Side-chain replacements in a minibinder against a Paenibacillus barrel protein

Target, a stress-response A/B barrel domain-containing protein from Paenibacillus: MVEHLVLFKLKETTTSDQRAEIVETLYTLASIEGIVEFSAGVNHSEEGKSNGFEVGMRIAFRDREALDAYLPSGQHQTTIGKIREHFADVIVLDYTH

Starting design, a 71-residue minibinder: SMGMSFEERQEEYERLFKAAARKKARENGYDPNDEEGRAFMRGFYTYFFYMSDDFEDNREFFREYLEEEDQ

Folding the sequences together gives this model.
Amino acid sequence: MVEHLVLFKLKETTTSDQRAEIVETLYTLASIEGIVEFSAGVNHSEEGKSNGFEVGMRIAFRDREALDAYLPSGQHQTTIGKIREHFADVIVLDYTH
Amino acid sequence: SMGMSFEERQEEYERLFKAAARKKARENGYDPNDEEGRAFMRGFYTYFFYMSDDFEDNREFFREYLEEEDQ
């Protein structure tokens, strides 16, 4: 199983309503073939280690092939395209277990 | 092309994007079907994820790229 973890830092102009809409839009990715589990949400960590990253997303793919199909997919591109204007930075971490 | 539904344009985008990644991998000496080639293609996909905001412009770019002669 491949875990695809993504952290989003948003522009300072992003409102809380826009942040909620971003999370909702990310959830529309959950229907993509090969996804076993999906979650996304607003960071509520109090440890002081978030470096300004406000939104997290986790996608569990069945295998490496499913991740490879997801990356170039039109649904992925158009979904992210709706919200990408708000991104200030993105961190991605992939691991297999 | 004009007259395609949004879903049809998404499917065409995906097809063109994959084909472009495979062509670029071959141009760089990789076999698109082995692990190193797939790793190269993941980098290609990531580049376009961060470098372009316009899905329609990317479709046109990939279409033109694929019409060039392979070396």

The site is a largely helical patch of the target running from Arg64 to Arg84, together with Val90 on a strand. The binder's first helix lies against target Pro72, Ser73, Gly74, Gln77 and Thr78. Its second helix reaches from Arg64 and Asp68, past Leu71, to His76, Ile80 and Val90. The following loop meets Arg84, and the third helix returns to Thr78.

Every structure and binding outcome here is a prediction from modelling, not a measurement. Each mutant is built on and compared with the baseline, the best design so far, which is initially the starting design. Replacements are always in the binder.

1. Ser52Gly removes the side chain from a loop residue whose backbone hydrogen-bonds to target Arg84. On this replacement, predicted binding is essentially unaffected. Gly52 only grazes Arg84, and binder Asp53 loses its salt bridge to it, so neither link seems essential. The baseline stays.

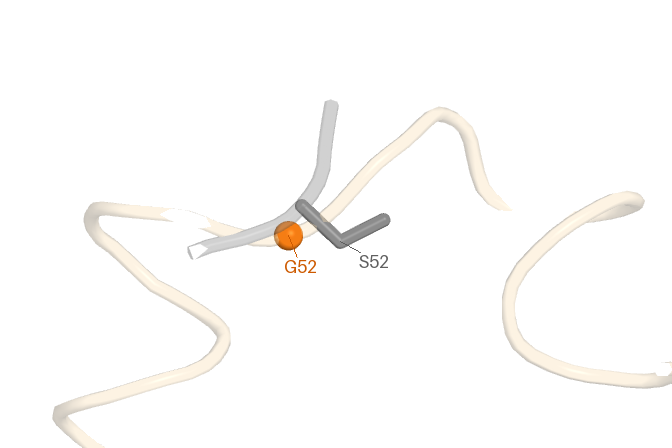
Ser52Gly, with no target residue near enough to draw; close-ups show the old side chain in gray, the new in orange and target residues in blue. Dashes in these pictures mark polar contacts in a single prediction; the text follows the consensus of the predictions, so the two can differ.

2. Phe6His puts a smaller, more polar ring in the first helix, where phenylalanine rests on target Thr78. Computed affinity following the replacement turns out about the same. His6 hardly reaches Thr78 and the Asp53 salt bridge goes, while binder Tyr50 picks up target Phe87. Either the contact at position 6 matters little or these shifts cancel. The baseline keeps Phe6.

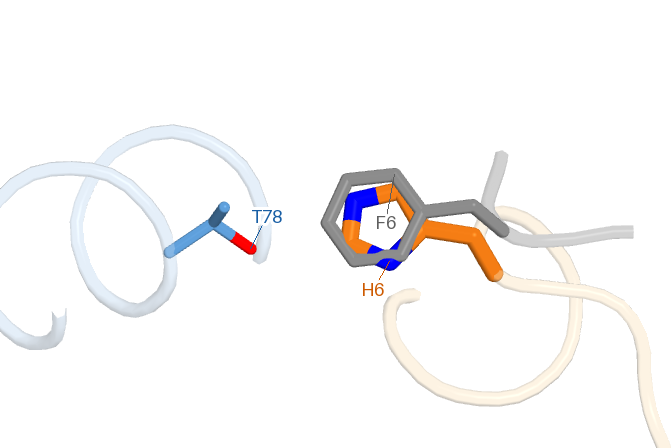
Phe6His beside target Thr78.

3. Phe55Trp enlarges a ring in the third helix that also lies against target Thr78. With it, the binder is predicted to hold the target about as firmly. The indole touches Gln77 as well as Thr78, so there appears to be room for it, but the added contact brings no clear benefit here. Phe55 stays.

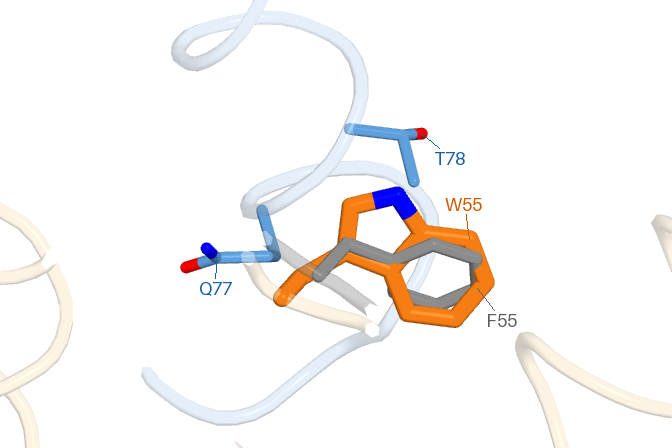
Phe55Trp with target Gln77 and Thr78.

4. Arg42Ile replaces a second-helix arginine that forms a salt bridge with target Asp68, leans on Leu71 and sits near the like-charged Arg64. This mutant is predicted to bind less avidly than the baseline and is set aside. It has no reliable modelled pose. Isoleucine cannot pair with Asp68, and that loss plausibly outweighs any relief from repulsion by Arg64.

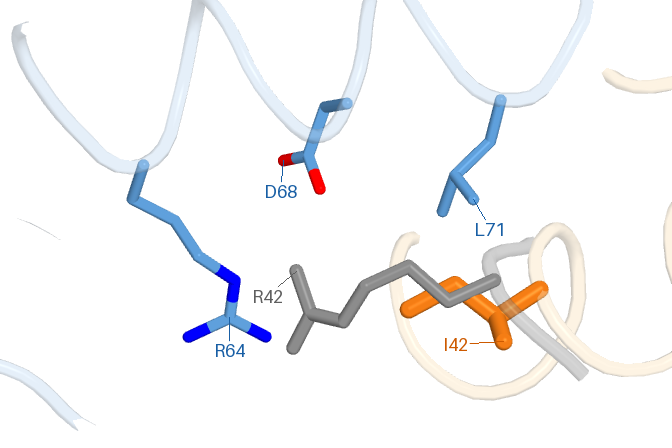
Arg42Ile among target Arg64, Asp68 and Leu71.

5. Asn58Ser shortens a third-helix residue that just brushes target Gln77. Predicted affinity stays about the same. Ser58 makes no lasting contact with the target, while binder Tyr50 again reaches Phe87. Position 58 seems peripheral, and the baseline is unchanged.

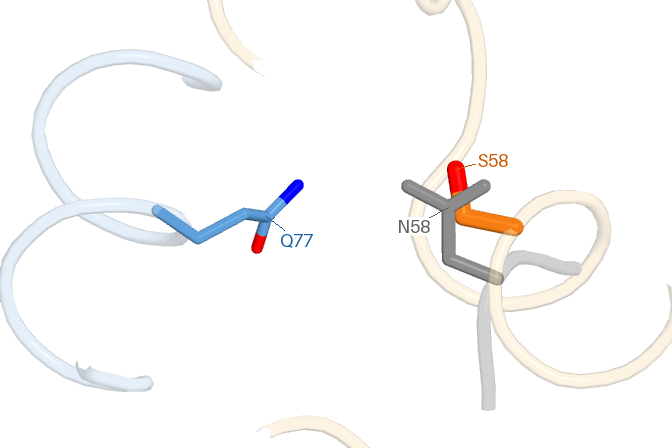
Asn58Ser near target Gln77.

6. Ser52Ile places a branched, hydrophobic side chain in the loop, where the serine's backbone bonds to target Arg84. Predicted binding suffers, and the baseline stands. The complex cannot be modelled with confidence. Since glycine is tolerated here, the trouble is probably the added bulk or a more restricted backbone, rather than the missing hydroxyl.

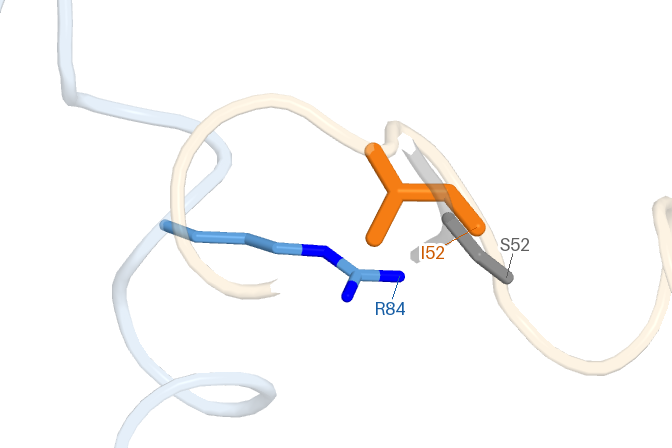
Ser52Ile next to target Arg84.

7. Arg42Phe and Phe55Tyr come together, exchanging the partner of target Asp68 and Leu71 for an aromatic ring and adding a hydroxyl to the ring on Thr78. Computed affinity following the pair turns out lower, and neither is kept. No dependable pose emerges. Losing the salt bridge would fit the Arg42Ile result, but this mutant cannot divide the blame between its replacements.

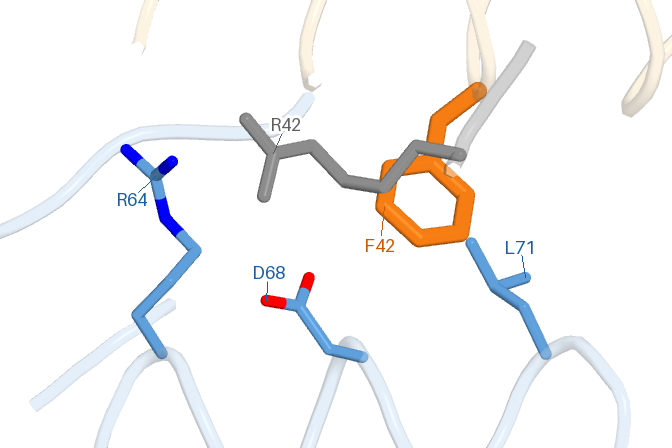
Arg42Phe with target Arg64, Asp68 and Leu71.

8. Phe49Ala is combined with Ser52Gly. Phe49, in the second helix, packs against target His76 and Ile80, and both old residues hydrogen-bond to Arg84 through their backbones. With the pair, the binder is predicted to hold the target more firmly, and this becomes the baseline. Both backbone bonds survive, although the ring's packing and the Asp53 salt bridge go. The backbone of binder Tyr45 now bonds to Gln77, that of Phe48 bonds to Arg84, and Tyr50 settles against Ile80. Removing the ring may let the helix sit closer. Ser52Gly alone was neutral, which points toward Ala49, though the alanine may need the glycine beside it.

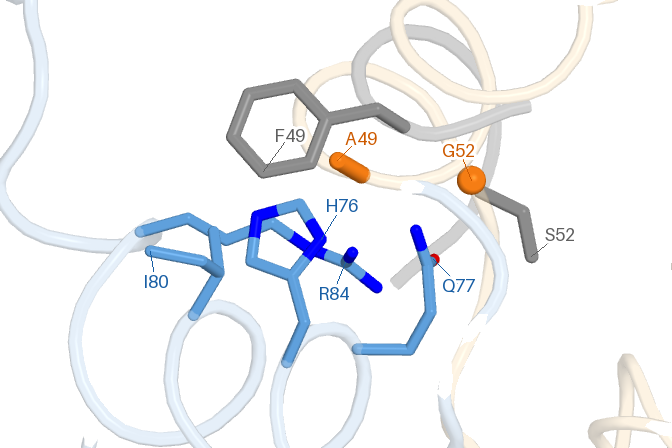
Phe49Ala and Ser52Gly with target His76, Gln77, Ile80 and Arg84.

9. Phe55Tyr, now on its own, adds a hydroxyl to the ring lying on target Thr78. The mutant is expected to bind less avidly than the baseline, so Phe55 remains. Tyr55 still packs on Thr78, but binder Tyr13 and the backbone of Tyr45 both lose their hydrogen bonds to Gln77. The hydroxyl may disturb the polar arrangement around that glutamine.

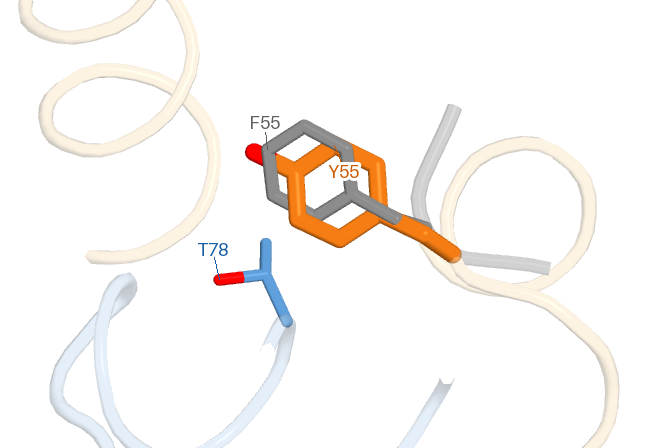
Phe55Tyr against target Thr78.

10. Glu14Met removes the charge from a first-helix residue that lies against target Ser73. Predicted affinity goes down sharply, and the baseline keeps Glu14. The mutant yields no trustworthy pose. A carboxylate can accept hydrogen bonds from an exposed serine or backbone far better than methionine can, which may matter here, but the modest original contact does not explain so large a drop.

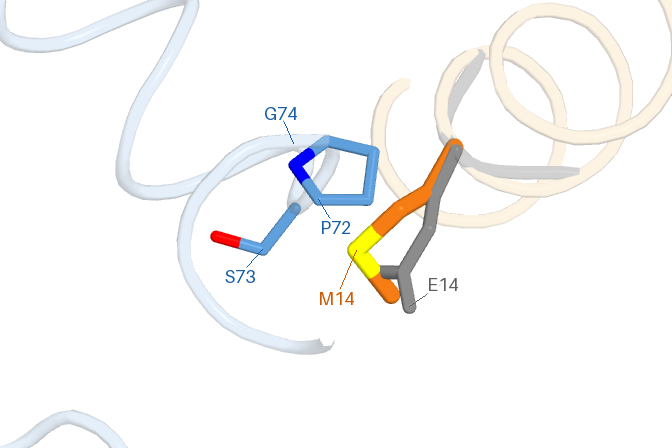
Glu14Met laid onto the earlier design's pose, with target Pro72, Ser73 and Gly74.

11. Arg38Gly and Tyr50Arg both alter the second helix. Arg38 makes only glancing contact with target Asp68, whereas Tyr50 packs against Ile80, Phe87 and Val90. Predicted binding suffers badly, and both replacements are dropped. The binder finds no convincing placement. Arginine would bring charge into a hydrophobic patch near target Arg84, and glycine tends to destabilize helices, so either or both could be responsible.

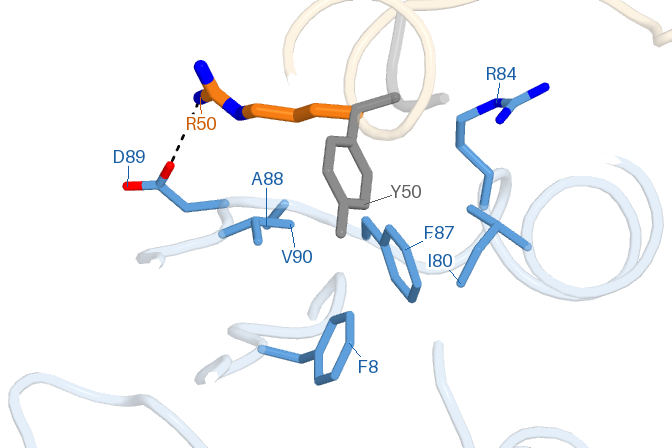
Tyr50Arg amid target residues including Phe8, Ile80, Arg84, Phe87 and Val90.

12. Ala49Asp introduces a carboxylate at a residue whose backbone bonds to target Arg84. Computed affinity following the replacement turns out lower, so Ala49 stays. Asp49 keeps that bond and adds one to Gln77, and binder Gln10 gains packing on Thr78, but the Tyr45 backbone bond to Gln77 disappears. Partly burying a charge near Ile80 probably costs more than the new hydrogen bond repays.

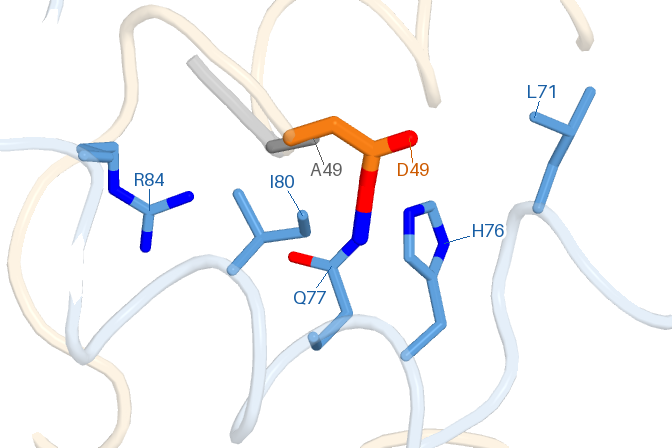
Ala49Asp with target Leu71, His76, Gln77, Ile80 and Arg84.

13. Arg38Lys keeps the positive charge on a residue that scarcely meets target Asp68. With it, the binder is expected to hold the target just as firmly. Lys38 has no persistent target contact, suggesting that the arginine's brush with Asp68 contributes little. The baseline is unchanged.

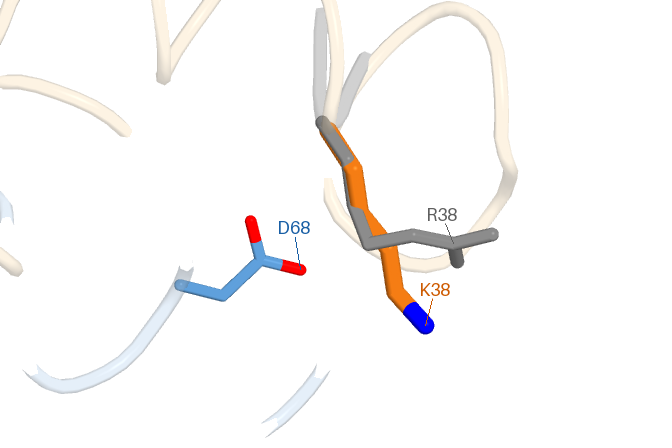
Arg38Lys near target Asp68.

14. Ala49Met puts a long, flexible, uncharged side chain on the residue that bonds to target Arg84 through its backbone. The mutant is predicted to bind about as well as the baseline, which retains Ala49. Methionine keeps that bond and packs against His76, Gln77 and Ile80, while the Tyr45 backbone bond to Gln77 is lost. The gain and loss may balance, so this position can accommodate more than a tiny side chain.

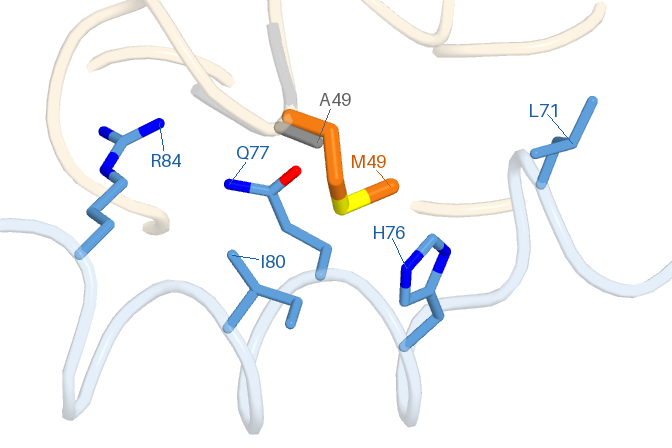
Ala49Met with target Leu71, His76, Gln77, Ile80 and Arg84.

15. Phe48Glu swaps an aromatic ring for an acid at a second-helix residue whose contact is a backbone hydrogen bond to target Arg84. Predicted affinity goes up, and the mutant becomes the baseline. Glu48 keeps the bond; binder Glu14 gains one to the backbone of target Gly74, while Tyr13 loses its bond to Gln77. Negative charge near Arg84 might help, but no salt bridge appears, and the contacts leave the cause uncertain.

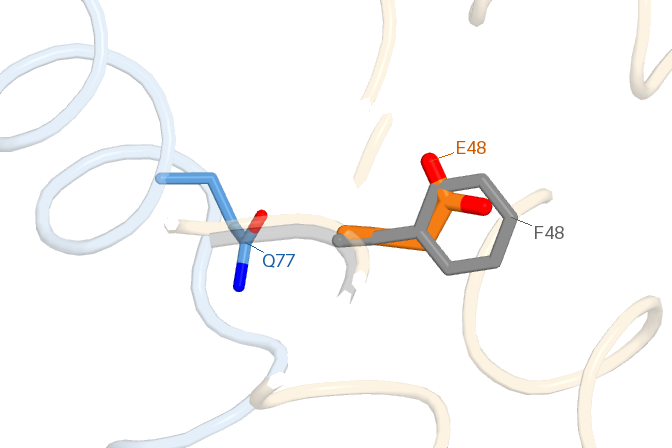
Phe48Glu near target Gln77.

16. Tyr45Met replaces a second-helix ring that packs against target Leu71 and Pro72, on a residue whose backbone bonds to Gln77. Predicted binding suffers, and Tyr45 is retained. Methionine still reaches Leu71 and Pro72, but the Gln77 bond goes. So do the contacts of binder Phe17 with Gln77, Arg42 with Leu71 and Glu48 with Arg84. Binder Gln10 and Glu14 gain contacts with Gly74, and Thr46 with Val92. Such scattered changes suggest that the rigid ring helps set how the whole binder sits.

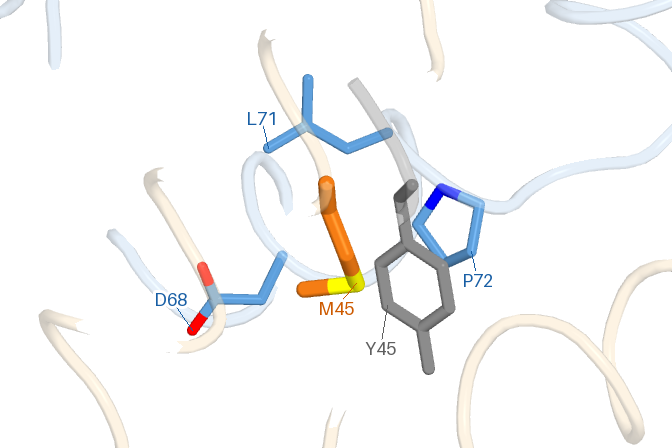
Tyr45Met with target Asp68, Leu71 and Pro72.

17. Tyr50Trp enlarges the ring that lies against target Ile80, Phe87 and Val90. Computed affinity following the replacement turns out lower, and the baseline keeps Tyr50. Tryptophan preserves these contacts and extends to the strand residues Val6 and Phe8. Touching more of the target evidently need not mean fitting better. The indole may crowd the patch, though the contacts themselves show no cause.

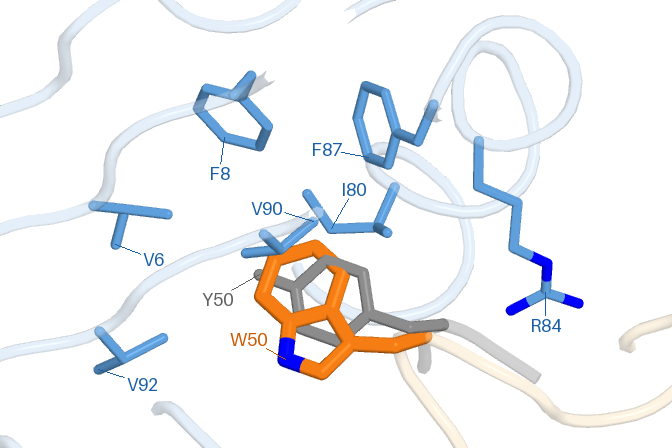
Tyr50Trp among target residues including Val6, Phe8, Ile80, Phe87 and Val90.

18. Phe55Trp is tried on the current baseline, where Phe55 still rests on target Thr78. With it, the binder is predicted to hold the target more firmly, and the replacement is carried forward. Trp55 packs on Thr78, while binder Phe6 loses contact there. The broader ring may cover the threonine better, though the contacts do not establish this. The same replacement was neutral in mutant 3, so its value appears to depend on the intervening changes at positions 48, 49 and 52.

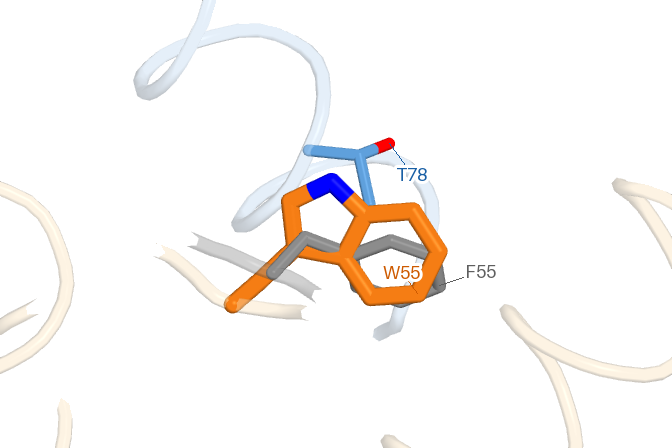
Phe55Trp against target Thr78.

19. Phe17Leu trades a first-helix ring, packed against target Pro72 and Gln77, for a smaller aliphatic side chain. The mutant is predicted to bind more avidly than the baseline and takes its place. Leu17 touches the same residues, so the contacts offer no direct explanation. Leucine may simply fit the space more easily, and it is a good helix former.

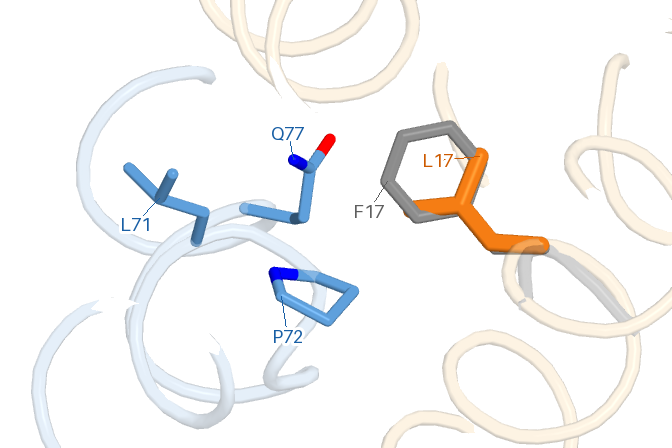
Phe17Leu with target Leu71, Pro72 and Gln77.

The best design overall is mutant 19, which carries Phe17Leu, Phe48Glu, Phe49Ala, Ser52Gly and Phe55Trp. Its interface is modelled with confidence, and it is predicted to bind far better than the starting design.

Final design: SMGMSFEERQEEYERLLKAAARKKARENGYDPNDEEGRAFMRGFYTYEAYMGDDWEDNREFFREYLEEEDQ

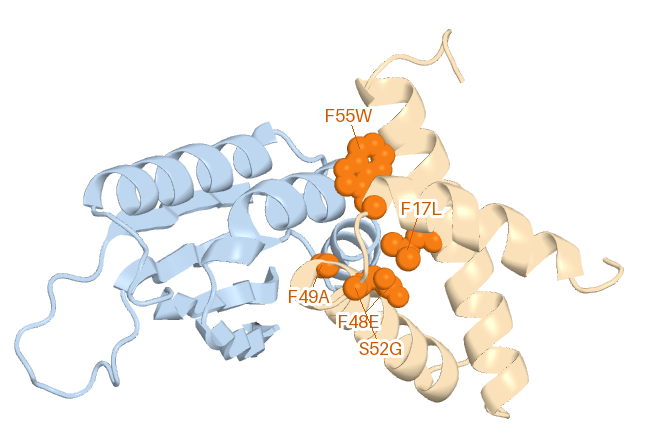
The whole final complex, with the target in pale blue, the binder in pale orange and side chains that differ from the start as orange spheres.

Against this target, the predictions favor a second helix anchored by binder Arg42, pairing with target Asp68; Tyr45, lying on Leu71 and Pro72; and Tyr50, covering Ile80, Phe87 and Val90. In the first helix they favor the acidic Glu14 beside target Ser73 and Gly74, and leucine at 17 against Pro72 and Gln77. Binder Gln10, Tyr13 and Lys18 also line the interface but were never varied. Target Thr78 is best met by tryptophan at 55, given the other replacements.

Target Arg84 is held by the binder's backbone at positions 48, 49, 52 and 53. Here the predictions favor glutamate at 48, alanine or methionine at 49, and a small residue at 52, with glycine the one carried forward. Positions 6, 38 and 58 tolerate the mild single replacements tried.

The predictions disfavor hydrophobic substitutes for Glu14 or Arg42, methionine in place of Tyr45, aspartate at 49, tryptophan at 50, isoleucine at 52 and tyrosine at 55. Arginine at 50 is also suspect, though it was tested only alongside glycine at 38. Overall, they reward side chains that suit the local shape and polarity, rather than those that merely touch more of the target.